User: What surface does this nanobody cover on its target, a DUF5666 domain-containing protein from Deinococcus?

Target sequence: MLCAALLALSPVAQASTPQPITLKLLREGVLLSGTLKLSRSDELLGVWSSAGRARLMRCEPRCKVVSSLPVPGTLTVGPDARARVVLGGTFKVGQRVGLVFRLKNSQILSVQAVVTR

Starting nanobody: QVQLQESGGGLVQPGGSLRLSCAASGSVSSIVFVGWYRQAPGKQREQVATIFNNGDTDYADSVKGRFTISRDNAKNTVYLQMNSLKPEDTAVYYCNALYWKNPDNPADSWGQGTQVTVSS

A model of the two together, with the target as the first chain:
């Protein structure tokens, strides 16, 4: 009974997105590519894999590391986006990587993403 | 696989102080961060403060300069020092930890909540 009550208070939400989030292979890491869609506006405070914390960047057009990224309902990240999320480390094409998104006002979201070229 | 136990809540006058504790047990080496959230009746749960495994911290704007999050790695315990408390800080405070269940699957754990009431 007590364990069931704790689980009811602490759900890990799965993100529901129109496109899957993928990881585009770089020389020394991966770049997140895709769209994070939320039911309400929020702020992305961080992204993690088991290997470490991602860098959050805003490019306008020069890229700067930032502490958070706004999510006004949706946030598009990727090589052609103004928002970028980069994980360092060694990865290979086809690898599945668990990702965790920490939001300011919402529950933590988790997804699995595949490394692509 | 990570369990959290909160303590330190209570009744305090405006301007007073409280220290919340969150003791972690289980797979504590897999913790990525520990944070405090709060929820007042009829309101959304909101982030208060977070401490990451590299030592970085984040705070909600409403508590900056008044609250301090810290960690004692020997005790696997995270503290929230709350100073200059206001009636608006009245809420149930929840400790939250994110940890890796395995490399592909993150999970979070929540404490049971501890009531903080700031009232004359």
């Amino acid at each position: 009974m007590l364990c069931a009550a704790l689980l009811a208070l602490s759900p890990v939400a799965q993100a529901s997105t129109p496109q899957p989030i993928t990881l585009k292979l770089l020389r020394e890491g991966v770049l997140l590519s895709g769209t994070l869609k939320l039911s309400r506006s929020d702020e992305l405070l961080g992204v993690w894999s088991s290997a470490g914390r991602a860098r959050l960047m805003r490019c306008e057009p020069r890229c700067k590391v930032v502490s958070s990224l706004p999510v006004p309902g949706t946030l598009t990240v990727g090589p052609d986006a103004r928002a970028r999320v980069v994980l360092g480390g060694t990865f290979k094409v086809g690898q599945r990587v668990g990702l965790v998104f920490r939001l300011k006002n919402s529950q933590i979201l988790s997804v699995q993403a595949v490394v692509t070229r | 696989q990570v369990q959290l136990q909160e303590s330190g809540g209570g009744l305090v006058q405006p301007g007073g102080s409280l220290r919340l504790s969150c003791a972690a047990s289980g797979s504590v080496s897999s913790i990525v961060f520990v944070g405090w959230y709060r929820q007042a009746p009829g309101k959304q749960r909101e982030q208060v403060a977070t401490i990451f495994n590299n030592g970085d911290t984040d705070y909600a704007d409403s508590v900056k300069g008044r609250f301090t999050i810290s960690r004692d790695n020997a005790k696997n315990t995270v503290y929230l020092q709350m100073n200059s408390l206001k009636p608006e800080d009245t809420a149930v405070y929840y400790c939250n930890a994110l940890y890796w269940k395995n490399p592909d699957n993150p999970a979070d754990s929540w404490g049971q909540g501890t009531q903080v009431t700031v009232s004359s």

Expert: It covers mainly a sheet and an adjoining loop. The target offers hydrophobic Trp48, Val100 and Ile108, with positively charged Arg53 and Arg102 nearby. The binder meets them with its three CDR loops and some framework residues. Numbering runs sequentially along each chain, without an antibody scheme. Every structure and binding outcome here is computed, and none is measured.

User: Does p.Pro106Ile reduce the binder's affinity?

Expert: No, predicted affinity rises greatly, and this candidate becomes the parent sequence. In CDR3, proline lies against the target's Val100 and Ser110, whereas isoleucine lies against Gly98 and Val100. A branched hydrocarbon plausibly suits the opening beside glycine, which has no side chain. The pose also shifts, adding CDR2 contacts with the target's Trp48, Arg53 and Ile108.

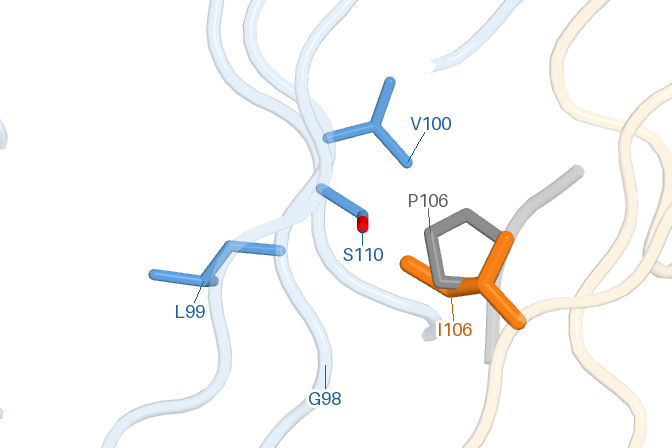
The p.Pro106Ile site near target Gly98, Val100 and Ser110, with the old side chain gray, the new one orange and target residues blue. Each close-up shows one of several predicted models, with close polar atoms joined by dashes; the text counts only contacts that most of the models share.

User: Would p.Phe52Leu bind any differently from the parent sequence?

Expert: Yes, far more weakly in the prediction, so it is dropped. In CDR2, phenylalanine rests against the target's Trp48, Arg102 and Ile108. With leucine, no reliable pose emerges, suggesting that this patch needs a broad, flat ring.

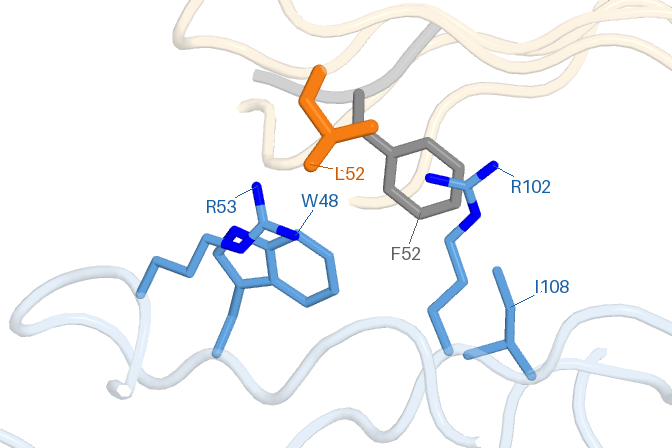
The p.Phe52Leu site with target Trp48, Arg102 and Ile108.

User: Is p.Leu98Glu bad news for binding?

Expert: Yes, the predicted loss is large, and the parent sequence stays. This CDR3 leucine touches the target's Val12 and Val100. Glutamate trades both for a hydrogen bond to target Ser110, and binder Asp104 loses its links to target Arg96 and Gln112. The new bond probably cannot repay the lost hydrophobic contact.

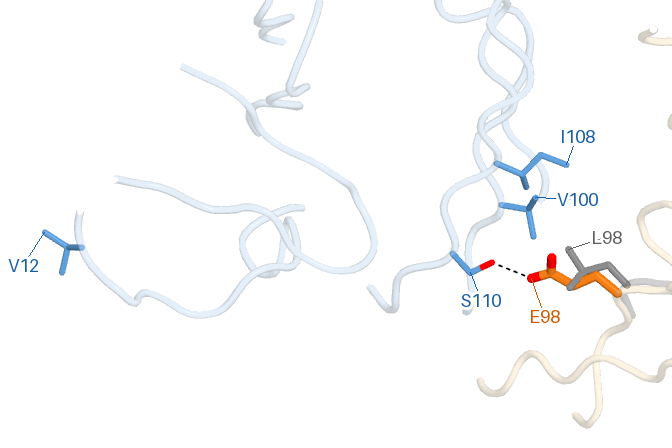
The p.Leu98Glu site with target Val12, Val100 and Ser110.

User: Does p.Phe52Ile compromise recognition of the target?

Expert: Yes, predicted recognition suffers severely, and the candidate is discarded. Like leucine, isoleucine yields no dependable pose. Hydrophobicity alone apparently cannot replace the ring's contact with the target's Trp48, Arg102 and Ile108.

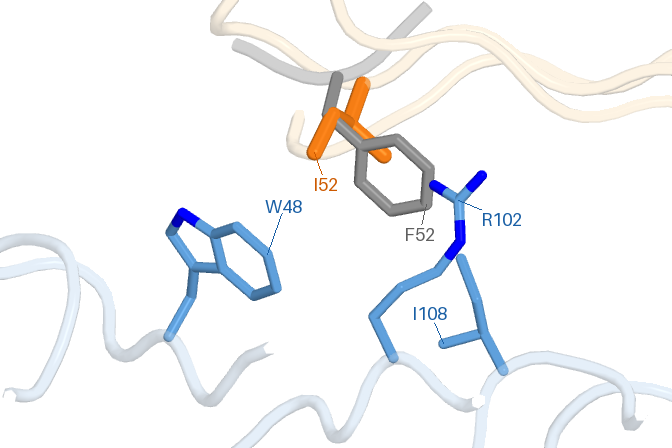
The p.Phe52Ile site with target Trp48, Arg102 and Ile108.

User: Does p.Asn54Glu lower affinity?

Expert: Yes, predicted affinity falls, so asparagine stays. Both CDR2 side chains touch the target's Arg53, and glutamate adds a hydrogen bond to Trp48. However, the pose shifts, separating binder Phe52 from target Ile108 and breaking binder Asn53's bond to Trp48. The longer side chain may nudge the loop out of place.

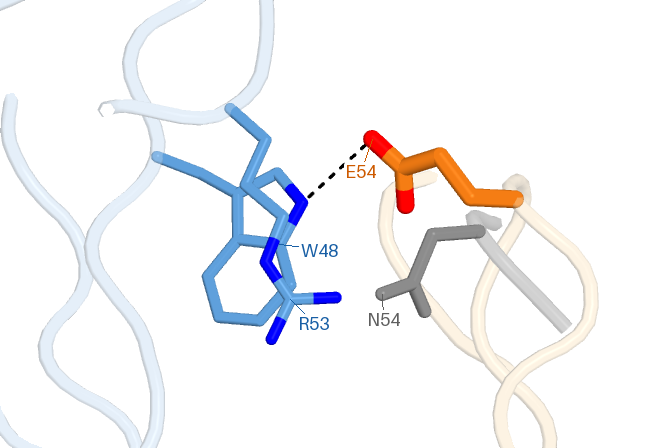
The p.Asn54Glu site with target Trp48 and Arg53.

User: Would p.Asn54Asp + p.Asp58Glu + p.Asn96Gln change binding?

Expert: Yes, modelled binding is much weaker, and none is kept. In CDR2, Asp54 gains a salt bridge to target Arg53, while Glu58 preserves one to Arg102. In CDR3, Gln96 leaves target Pro11 and only grazes Ser10 and Val12. Binder Phe52 and Trp100 lose contact with target Ile108 and Trp48, respectively. That may outweigh the added charge pairing, but no single mutation can be blamed.

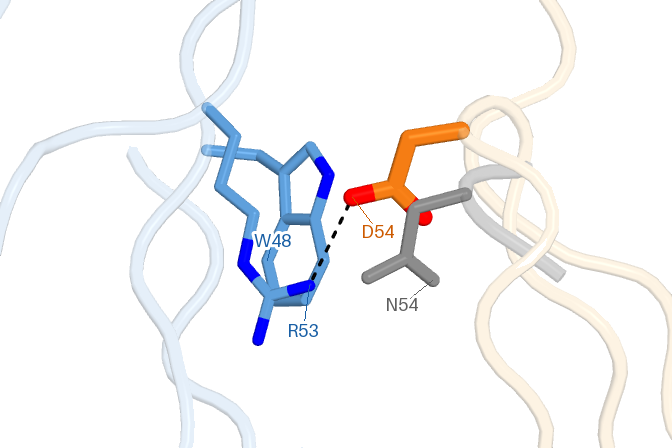
The p.Asn54Asp site with target Trp48 and Arg53.

User: Is p.Leu98Trp bad for binding?

Expert: Yes, it is predicted to be very bad, and leucine remains. Tryptophan reaches the target's Ile108 instead of Val12 and Val100. The binder shifts, giving up CDR2 contacts with target Trp48 and Ile108 while making others. The rigid double ring may be too bulky here.

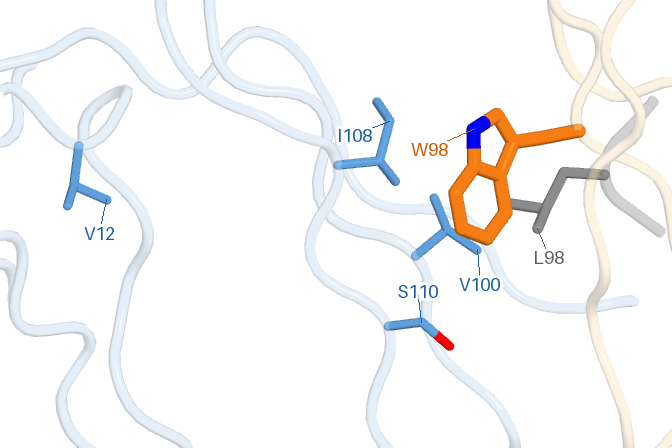
The p.Leu98Trp site with target Val12, Val100 and Ile108.

User: Does p.Trp100Phe impair recognition?

Expert: No, predicted recognition improves greatly, giving a new parent sequence. This CDR3 ring keeps its contacts with the target's Trp48, Ser49, Ser50 and Val100, and packs against Gly98 where tryptophan hydrogen-bonds to the backbone. The smaller ring may fit more snugly, though such similar contacts hardly explain the size of the gain.

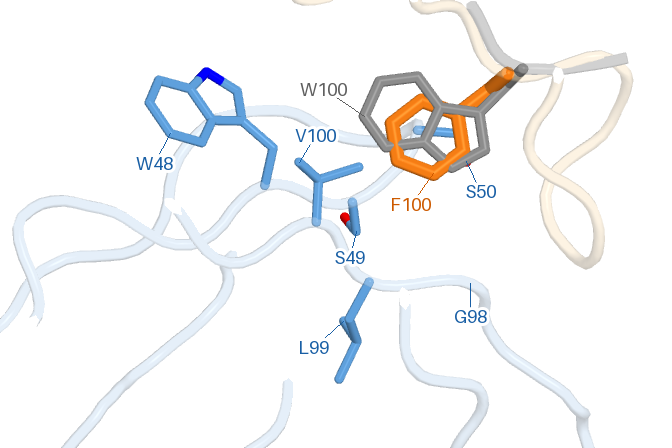
The p.Trp100Phe site with target Trp48, Ser49, Ser50, Gly98 and Val100.

User: Does p.Phe33Tyr + p.Asp56Trp + p.Phe100Leu reduce affinity?

Expert: Yes, predicted affinity drops sharply, so the set is rejected. The binder adopts a different pose. Tyr33 in CDR1 moves from target Val12 and Ile108 to Ser49. Trp56 in CDR2 gives up aspartate's salt bridge to target Arg102 and lies along Ser110 to Gln112. Leu100 leaves the target's Trp48 patch for Arg102 and Ile108. Several anchors change together, so their effects are inseparable.

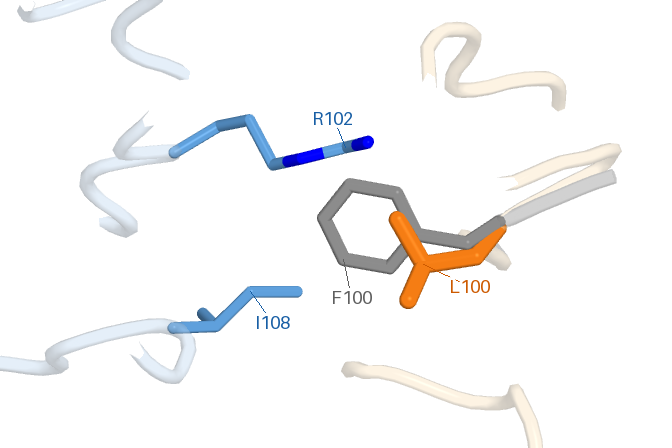
The p.Phe100Leu site with target Arg102 and Ile108, with the old binder laid onto the new pose.

User: Would p.Pro103His bind any differently?

Expert: No, essentially no differently in the prediction, so proline stays. Histidine adds contact with the target's Gln95, and both CDR3 residues hydrogen-bond through their backbone to target Gly98. The main chain seems to matter more than the side chain here.

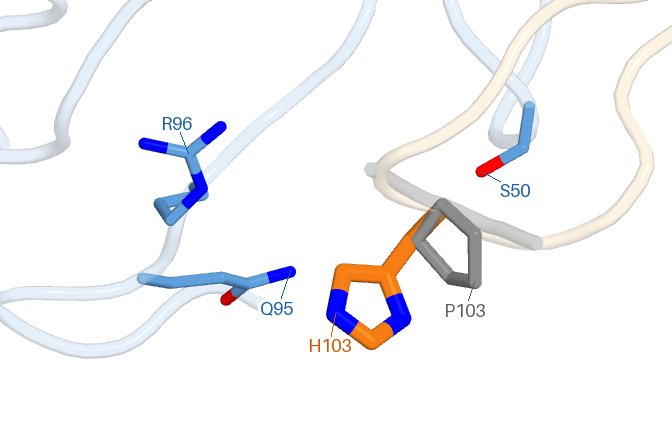
The p.Pro103His site with target Gln95 and Arg96.

User: Is p.Phe52Trp bad news for binding?

Expert: No, it is good news for predicted binding and joins the parent sequence. Tryptophan retains the target's Trp48, Arg102 and Ile108 and also reaches Val100, although binder Val32 and Phe100 lose touch with that valine. Alongside the leucine and isoleucine results, this suggests a preference for a broad aromatic face, which can cover hydrophobic groups and lie against arginine.

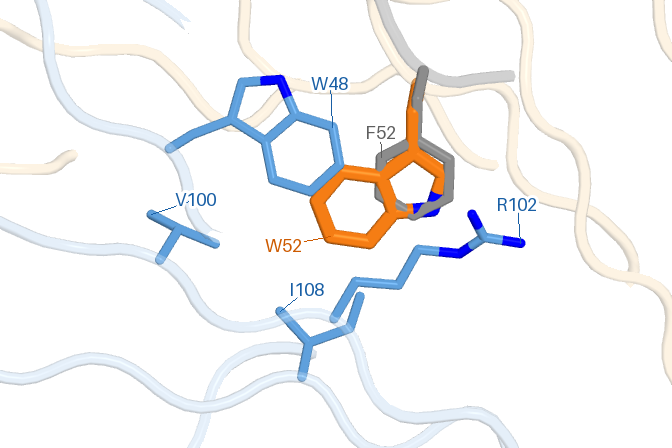
The p.Phe52Trp site with target Trp48, Val100, Arg102 and Ile108.

User: Does p.Phe100Glu compromise recognition?

Expert: Yes, predicted recognition is badly compromised, and phenylalanine stays. Its ring nestles against the target's Trp48, Ser49, Ser50 and Gly98, while glutamate gives no credible pose. Burying a negative charge in this uncharged patch is probably costly.

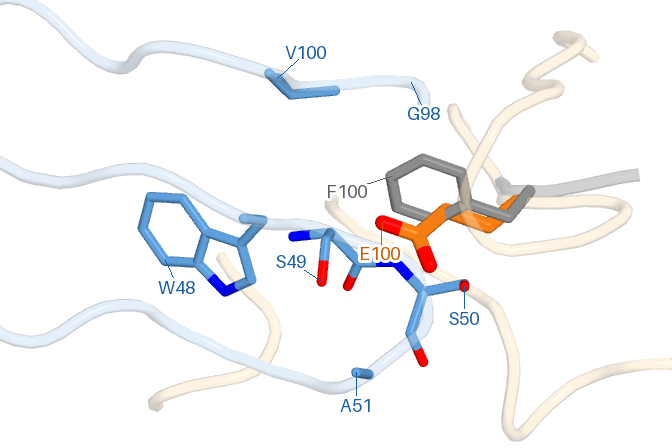
The p.Phe100Glu site with target Trp48, Ser49, Ser50 and Gly98, with the variant laid onto the earlier design's pose.

User: Does p.Leu98Arg + p.Lys101Pro + p.Asp104Ala lower affinity?

Expert: No, predicted affinity rises, and all three CDR3 mutations carry forward. Arg98 loses target Val12 but hydrogen-bonds to Ser110 and, unlike glutamate or tryptophan, keeps Val100, probably through its long hydrocarbon stem. Neither lysine nor proline at 101 makes a lasting contact. Ala104 loses the salt bridge to target Arg96 but still touches it, keeps a backbone bond to Gln112 and adds one to Gly98. The credit belongs to the set.

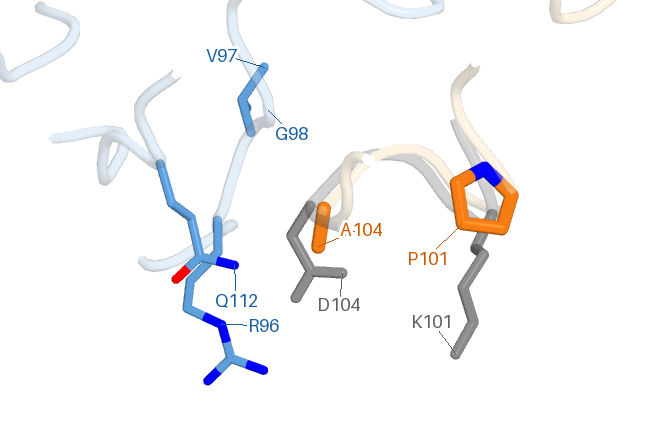
The p.Asp104Ala and p.Lys101Pro sites with target Arg96, Gly98 and Gln112.

User: Would p.Phe33Asp + p.Arg98Asn + p.Ile106Thr alter binding?

Expert: Yes, it is expected to be far weaker, so the parent sequence stands. No trustworthy pose appears. In the parent sequence, Phe33 covers target Ile108, Arg98 meets Val100 and Ser110, and Ile106 spans Gly98 to Val100 plus Ser110. Small polar replacements plausibly strip away too much hydrophobic contact, though their individual shares are unknown.

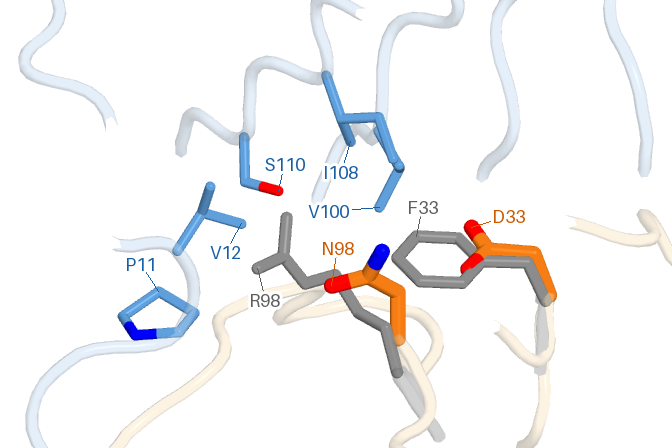
The p.Arg98Asn and p.Phe33Asp sites with target Val100, Ile108 and Ser110, with the variant laid onto the earlier design's pose.

User: Is p.Asn54Asp alone bad for binding?

Expert: No, it is neither good nor bad in the prediction, and is not adopted. Simple contact with target Arg53 becomes a salt bridge, and binder Asp56 forms another. Water may compete with these charge pairs. The result hints that the earlier loss involving Asp54 comes from its companion mutations, although the parent sequence differs.

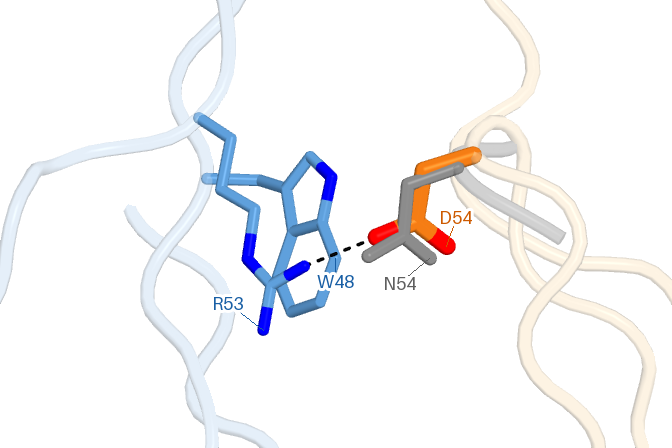
The p.Asn54Asp site with target Trp48 and Arg53.

User: Does p.Asp108Asn compromise recognition?

Expert: No, predicted recognition is about the same, and aspartate stays. This CDR3 residue has no persistent contact, and asparagine merely brushes target Val12, so its charge probably matters little.

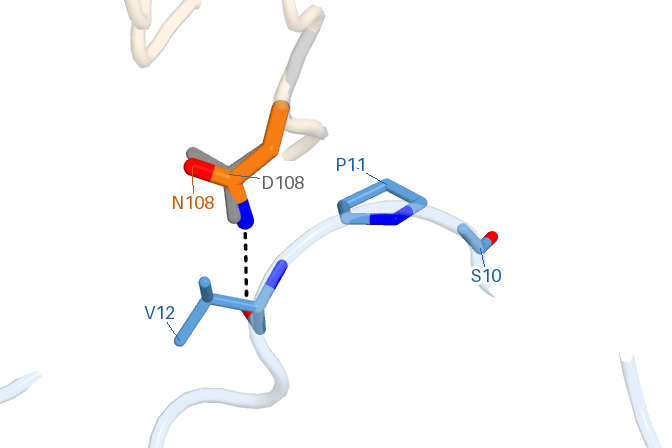
The p.Asp108Asn site with target Ser10, Pro11 and Val12.

User: Does p.Asp58His + p.Tyr59Leu + p.Pro103Phe reduce affinity?

Expert: No, predicted affinity holds about level, and the parent sequence is retained. In CDR2, His58 exchanges the salt bridge to target Arg102 for a hydrogen bond to Ser106, and Leu59 loses tyrosine's faint touch on that serine. Phe103 keeps the backbone bond to target Gly98 and adds contact with Phe91, Gln95 and Val97. Gains and losses may cancel, or each may be small.

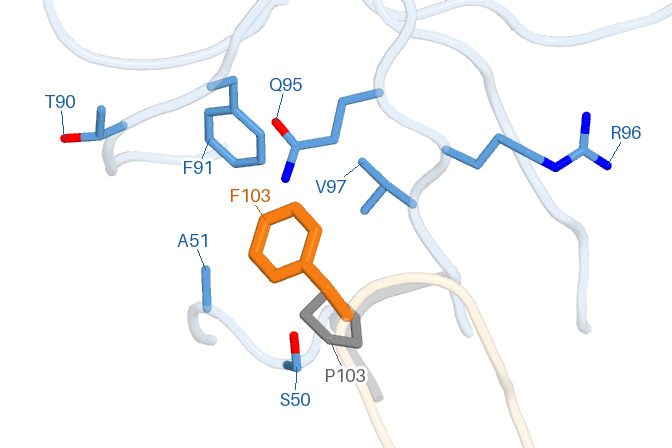
The p.Pro103Phe site with target Phe91, Gln95 and Val97.

User: Would p.Asp56Tyr + p.Asp58Val + p.Ile106Val bind any differently?

Expert: Yes, more weakly by prediction, so it is set aside. Tyr56 still lies against target Arg102 and Val58 scarcely reaches it, but both salt bridges are gone. The shorter Val106 keeps target Gly98, Val100 and Ser110 while losing Leu99. Either kind of loss could contribute.

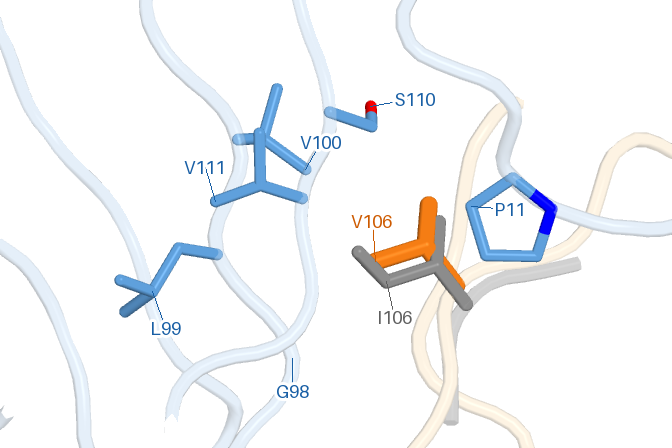
The p.Ile106Val site with target Gly98, Leu99, Val100 and Ser110.

User: Which design comes out best overall?

Expert: The one carrying p.Phe52Trp + p.Leu98Arg + p.Trp100Phe + p.Lys101Pro + p.Asp104Ala + p.Pro106Ile. It is predicted to bind far better than the start, with a confidently modelled interface.

Final sequence: QVQLQESGGGLVQPGGSLRLSCAASGSVSSIVFVGWYRQAPGKQREQVATIWNNGDTDYADSVKGRFTISRDNAKNTVYLQMNSLKPEDTAVYYCNARYFPNPANIADSWGQGTQVTVSS

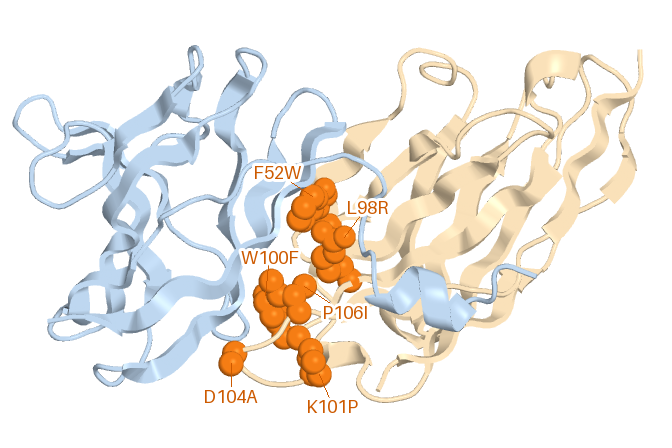
The whole final complex, with the target pale blue, the binder pale orange and side chains that differ from the start as orange spheres.

User: What does this target want from a binder?

Expert: The predictions favor hydrophobic coverage of the target's Trp48, Gly98, Val100 and Ile108. Three binder positions have the clearest support: a broad aromatic at 52, preferably tryptophan, phenylalanine at 100, and isoleucine at 106. Binder position 98 seems to need a flexible side chain that stays against target Val100, as leucine and arginine do.

Around this core, the favored design pairs binder Asp56 and Asp58 with target Arg102, rests binder Phe33 on target Ile108, and bonds the backbone of binder residues 103 and 104 to target Gly98. These features have less direct support. Binder positions 103 and 108 tolerate the substitutions tried, and extra salt bridges to target Arg53 bring no predicted gain.

The predictions argue against leucine or isoleucine at binder position 52, glutamate at 54, 98 or 100, and tryptophan at 98. They also disfavor replacing several core contacts with small polar residues at once.